Interviewer: The target is a bacterial DUSAM domain-containing protein: MNEQHDWDKVREWEKRLDQDQVLAPDVTDLIRRVARDVAIPEEEAQRAVGTPIAATMLLREMSRRIREGSRRLMRAISEANRRKEAGDAAGARKILEEVLAAEIVPLYRQHVEAELSYLE

The starting binder is a nanobody: DVQLVESGGGLVQAGGSLRLSCAASGFTFSHYLMYWGRQAPGKGREWVSGIDTTIGATAYASSVKGRFTISRDNAKNTLYLQMNNLKPEDTALYYCARRDISYDSMSRSAYDHWGQGTQVTVSS

Predicted structure:
């Protein structure tokens, strides 16, 4: 059985977290780890784990960045491939560069950079 | 060791359907971008469809959008491609691939691991 990924755990905790619950150390550690993954400053994450309400709001924001970043990435890949199929490599590059300029989540930035390297 | 094994190809008449499978081993399936690609006789490799196995977000080449559906079963470490309304121009060797992200400037590949492929032949 594969160990569950931190991002999957965040999604599960987002669904289940009662705003009145005291957070266990393993949940606060998860929040701090995933905050780094999605470009949330460590200081902000540390403050958020201090109260259940702030922790819940941070979990929701982290989940949003994961979901919306994935959707932006897959849309950009689809549109860039359409441009490449039409012979428009410059247009494909521009689409990917626009996503990269706005994306802050490191994993999604790395995927866009990889797609750009394919156009060279 | 990473392995990708495709199956489900075959001969089908135009308008028909096939479902391809890609069995993956050697890595945690739910943490990657995965793709179906194809190579028709005398042509280079063509990207067909991709999926983010964590979130399930999908993307499709314009030539297959509306006809093909990519999906995954993370518990079985398996990627699928449902192909409907097949056309003779869909004839190709179909393969699945895993995107590997490298921080090393020496690596230039966006697809680190590919399967051997499964042949799909669509007759007129």

How does it sit?

Designer: It lies against a mostly helical surface. Numbering each chain sequentially, rather than by an antibody scheme, binder Y35 and R99 meet target E115, while binder L33 and I101 rest on target H111. The CDR2 loop and framework W47 cover the target helix from S70 to N81. All structures and outcomes here are computed, and none is experimentally confirmed.

Interviewer: What does S107→P do?

Designer: Predicted binding is essentially unchanged. Neither residue holds a contact with the target from this CDR3 position. The starting design remains the parent, the best so far, against which each mutant is compared.

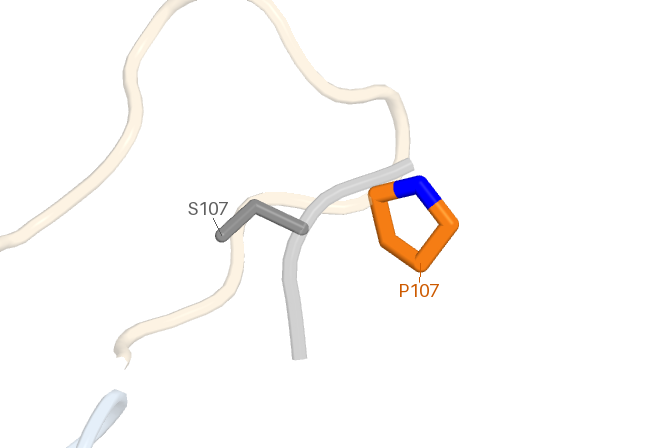
S107→P, old side chain gray and new orange, with the old binder overlaid on the new pose and no target residue (otherwise blue) in range. In every panel, a dashed line is a polar contact in that particular model; the text counts only contacts that most of the models share.

Interviewer: And A59→T with A110→M?

Designer: This mutant is predicted to bind far worse. In the parent, A59 touches target M74 and S78, and A110 touches target Y118. Crowding is possible, but the mutant has no reliable pose, and neither mutation can be singled out.

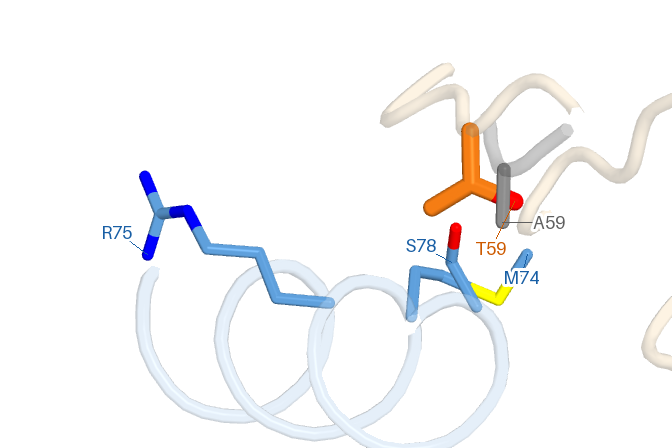
A59→T beside target M74, R75 and S78.

Interviewer: What about I55→L with A59→V?

Designer: It underperforms badly in silico. Both positions are in CDR2, where I55 lies against target S70. The mutant cannot be placed confidently, so the cause stays open.

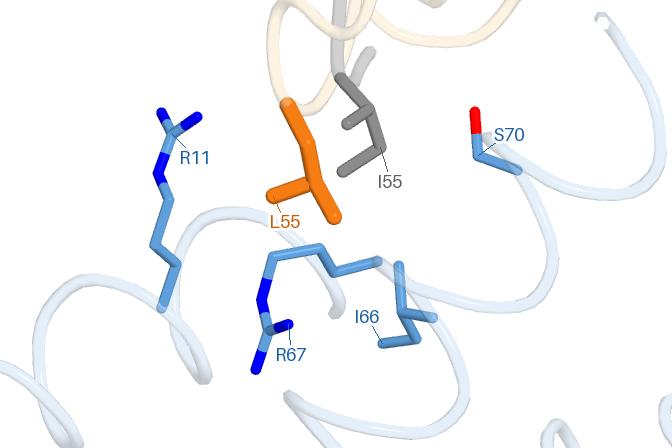
I55→L with target R11, I66, R67 and S70.

Interviewer: T28→L and S30→T, in CDR1?

Designer: They leave predicted binding about level. Position 28 stays off the target, while position 30 trades a glancing touch on target D8 for packing against target H5.

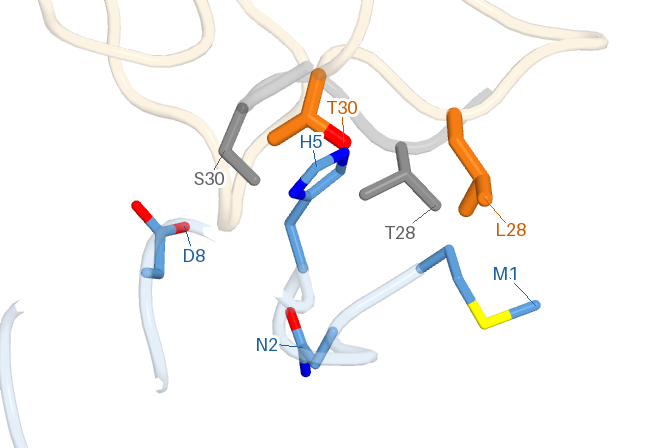
S30→T and T28→L near target M1, N2, H5 and D8.

Interviewer: How does R108→Y fare?

Designer: It is predicted to impair binding. R108 in CDR3 has no stable target partner and the mutant's pose is uncertain, so contacts don't explain the loss.

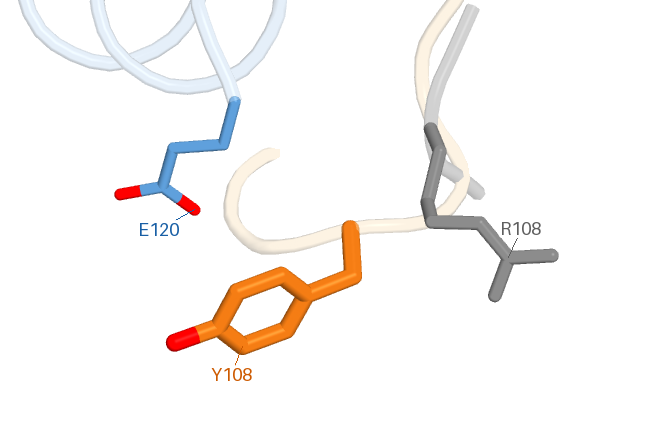
R108→Y near target E120.

Interviewer: And Y103→G?

Designer: This mutant outperforms the parent in silico and replaces it. The CDR3 tyrosine only grazes target Q110, and glycine makes no lasting contact. Elsewhere, binder W47 gains a backbone hydrogen bond with target E85, and binder A57 leaves target M74. Removing the ring may let the nanobody settle differently.

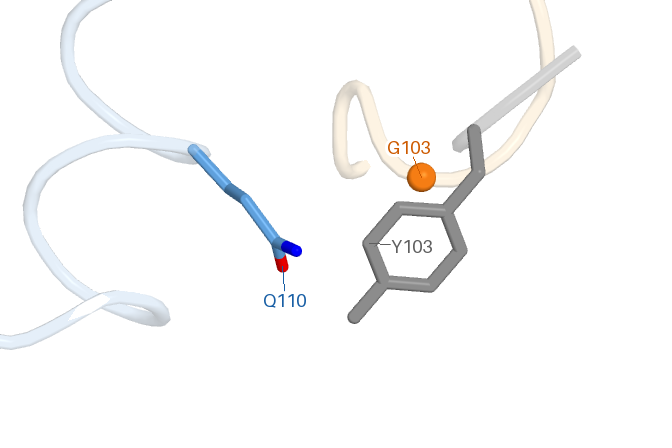
Y103→G beside target Q110.

Interviewer: What about T28→N with R99→I?

Designer: The pair is predicted to impair binding severely. No dependable pose emerges, but isoleucine cannot reproduce the salt bridge from R99 in CDR3 to target E115. That is a plausible cause, though the mutations aren't separated.

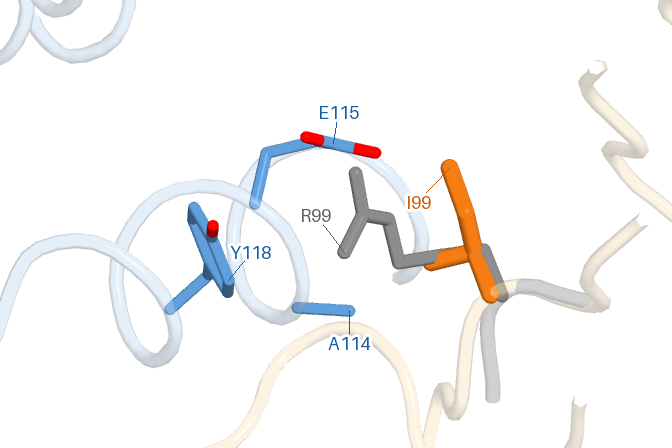
R99→I overlaid on the parent's pose, with target A114, E115 and Y118.

Interviewer: F29→W with S30→R?

Designer: In silico, it is roughly a tie. W29 loses a faint contact with target N2. R30 reaches target H5 and forms a salt bridge with target D8, but also approaches target R11, whose positive charge may cancel the benefit.

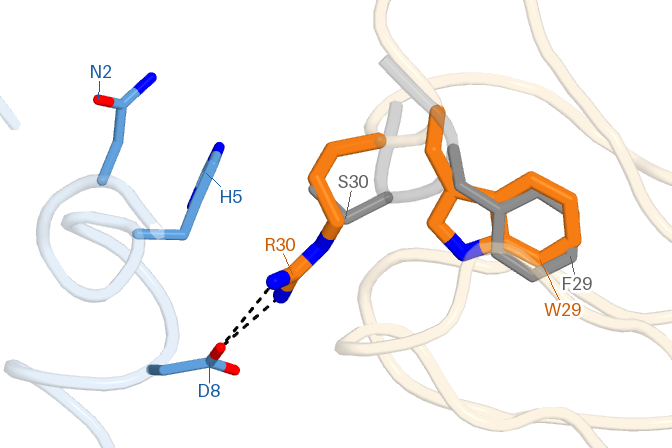
S30→R and F29→W with target N2, H5 and D8.

Interviewer: How about H31→Y with G50→A?

Designer: This mutant is predicted to bind better and becomes the parent. Y31 keeps the packing against target H5 without histidine's hydrogen bond, and position 50 still just brushes target M74. Binder L33 gains contact with that methionine, while backbone hydrogen bonds to target S78 and E85 disappear. Snugger packing may outweigh those losses, but neither mutation earns the credit alone.

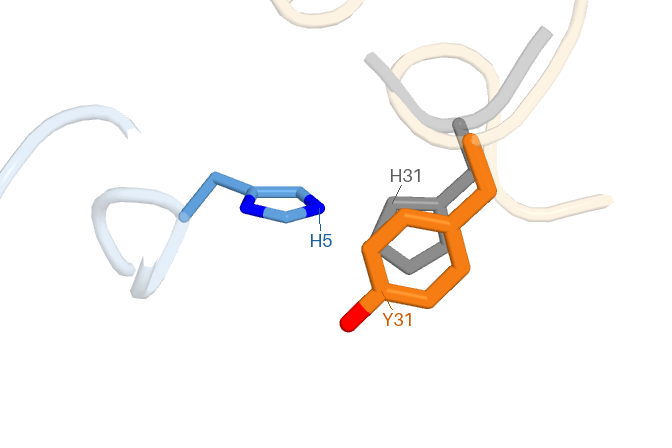
H31→Y beside target H5.

Interviewer: And Y31→H with I101→A?

Designer: Together they underperform in silico. H31 regains its hydrogen bond to target H5, and A101 touches target Q110 as well as H111, but binder Y35 no longer packs against target E115. Alanine may fill the space less well, or the reversion may be responsible.

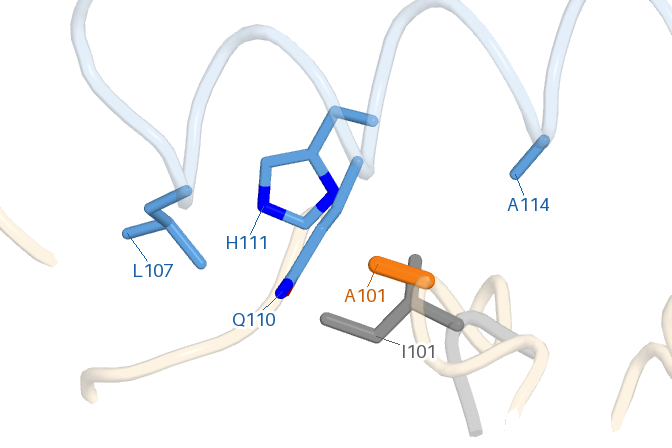
I101→A with target L107, Q110, H111 and A114.

Interviewer: T54→M with R99→A?

Designer: The mutant is predicted to bind worse. M54 keeps CDR2 against target H5 and W7 and adds a backbone hydrogen bond with target R11. A99, however, gives up the salt bridge to target E115 and the packing against target A114 and Y118, which probably costs more.

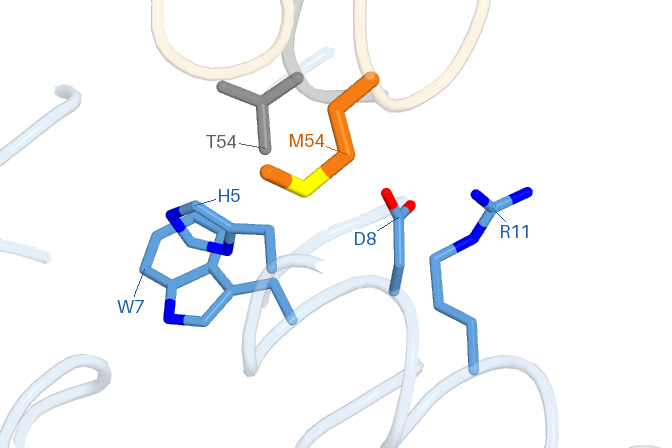
T54→M among target H5, W7, D8 and R11.

Interviewer: What about Y32→F with R99→S?

Designer: It underperforms by a wide margin in silico. Either ring at 32 merely skims target H111. S99 hydrogen-bonds to that histidine but loses arginine's contacts. Every mutant lacking R99 fares poorly, suggesting its reach and charge matter, although each carries a second mutation.

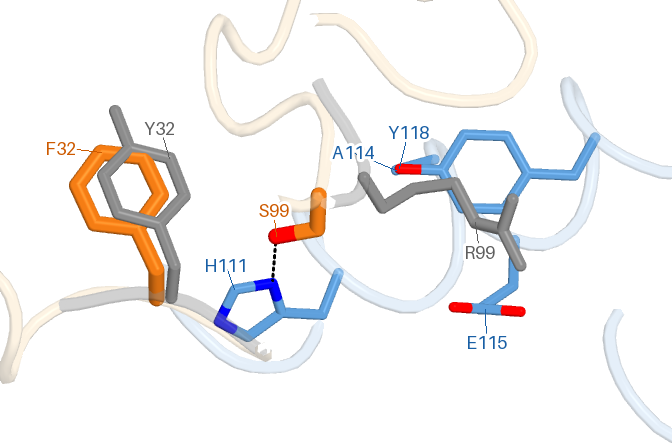
R99→S and Y32→F with target H111, A114, E115 and Y118.

Interviewer: And M106→H?

Designer: Predicted binding hardly moves. Neither side chain engages the target steadily from this part of CDR3.

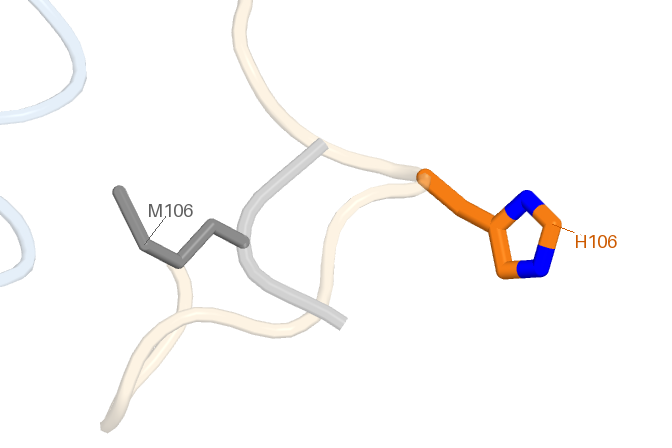
M106→H, with the old binder overlaid on the new pose and no target residue close enough to draw.

Interviewer: A50→R with I51→L?

Designer: This mutant is predicted to bind much worse. Both parent residues lightly touch target M74. A long, charged arginine may fit poorly beside that nonpolar side chain, but with two mutations and no trustworthy pose, that is conjecture.

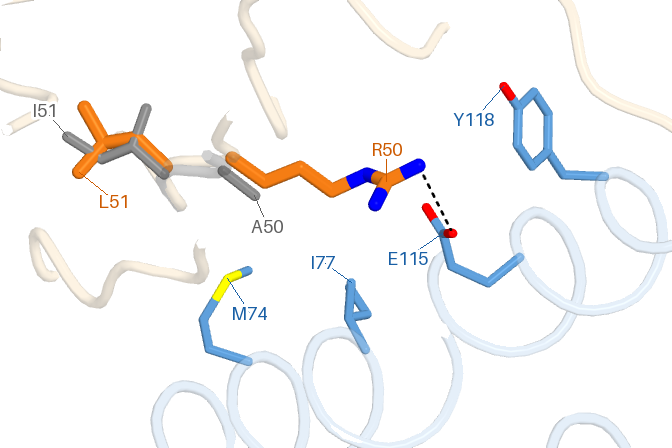
A50→R and I51→L with target M74, I77, E115 and Y118.

Interviewer: How do T58→I and D112→Y fare?

Designer: They are predicted to impair binding. Position 58 still grazes target M74, and position 112 still lies against target Y118, so the contacts offer no explanation.

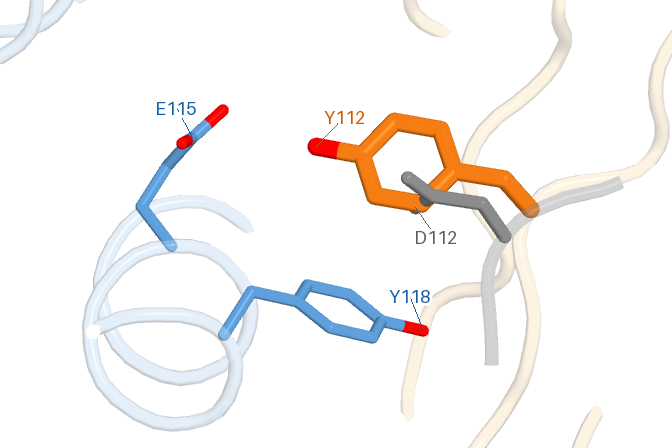
D112→Y beside target E115 and Y118.

Interviewer: Y31→T with A59→V?

Designer: It roughly matches the parent in silico, so neither is kept. T31 exchanges packing against target H5 for a backbone hydrogen bond with target H111. V59 retains contact with target M74 and S78, though binder W47 leaves target I77. Valine can evidently fit here, so it cannot simply be blamed for the earlier result alongside I55→L.

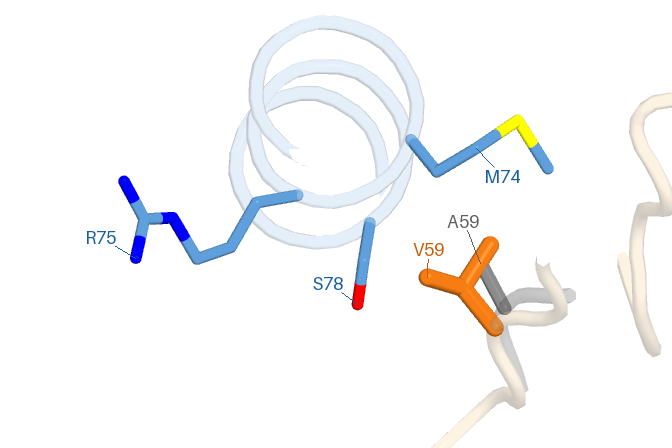
A59→V beside target M74, R75 and S78.

Interviewer: What about Y35→K with I101→L?

Designer: The pair is predicted to improve binding, and both carry forward. K35 replaces a hydrogen bond to target E115 with a salt bridge, and L101 covers target Q110 as well as H111. Binder Y31 reaches target W7, and binder Y60 and R99 gain hydrogen bonds to target S78 and H111, respectively, while some packing against target L73 and Y118 is lost. A second positive charge plausibly suits the glutamate, but leucine may contribute too.

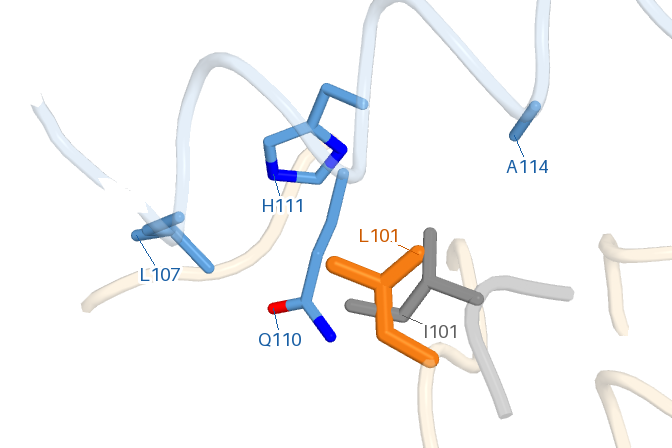
I101→L with target L107, Q110, H111 and A114.

Interviewer: And A50→G?

Designer: It is predicted to bind far worse. Either residue only brushes target M74, and binder D52 gains packing there. Yet K35 loses its salt bridge to target E115, and R99 a hydrogen bond to target H111. In this parent, alanine's methyl group seems to brace those polar contacts indirectly.

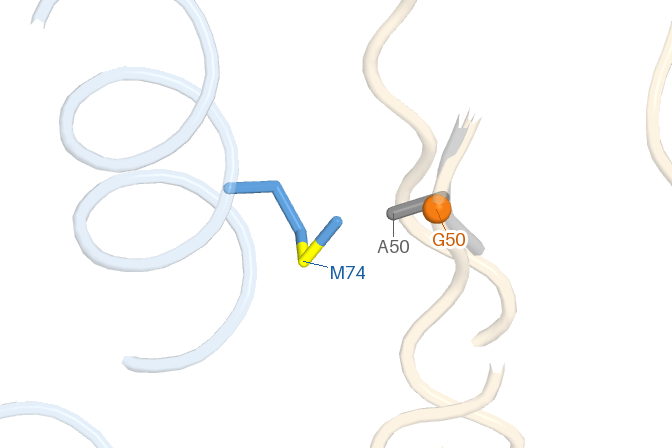
A50→G beside target M74.

Interviewer: Which design ranks highest overall?

Designer: The one carrying H31→Y, Y35→K, G50→A, I101→L and Y103→G: DVQLVESGGGLVQAGGSLRLSCAASGFTFSYYLMKWGRQAPGKGREWVSAIDTTIGATAYASSVKGRFTISRDNAKNTLYLQMNNLKPEDTALYYCARRDLSGDSMSRSAYDHWGQGTQVTVSS

It far outperforms the starting design in silico, with a moderately confident predicted interface.

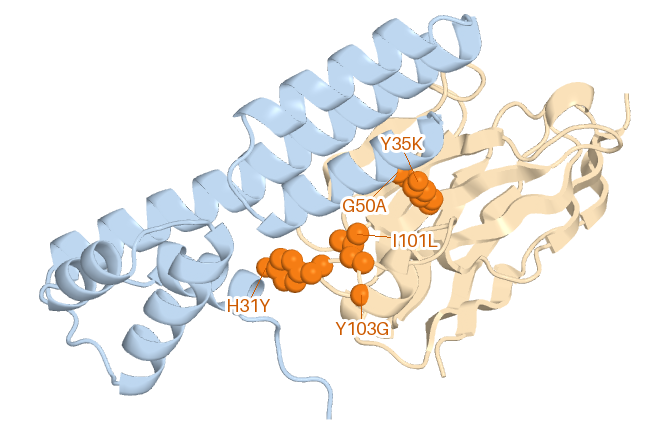
The final complex, target pale blue and binder pale orange, with side chains that differ from the start as orange spheres.

Interviewer: So what does this target want from a binder?

Designer: The predictions favor long, positive side chains at binder 35 and 99, both paired with target E115. Around them they favor nonpolar packing: L33 and L101 against target H111, and W47, I55, A57 and A59 along the helix bearing target M74. At the edges, aromatic Y31 meets target H5, W7 and D8, and binder Y111 and D112 engage target Y118.

The clearest single-mutation evidence supports alanine over glycine at binder 50, glycine over tyrosine at 103, and arginine over tyrosine at 108. The other preferences rest on paired mutations or modelled contacts. Binder 106 and 107 tolerate the substitutions tried. The predictions argue against replacing R99 or stripping the methyl from A50 and, more tentatively, against a bulky, charged residue at 50.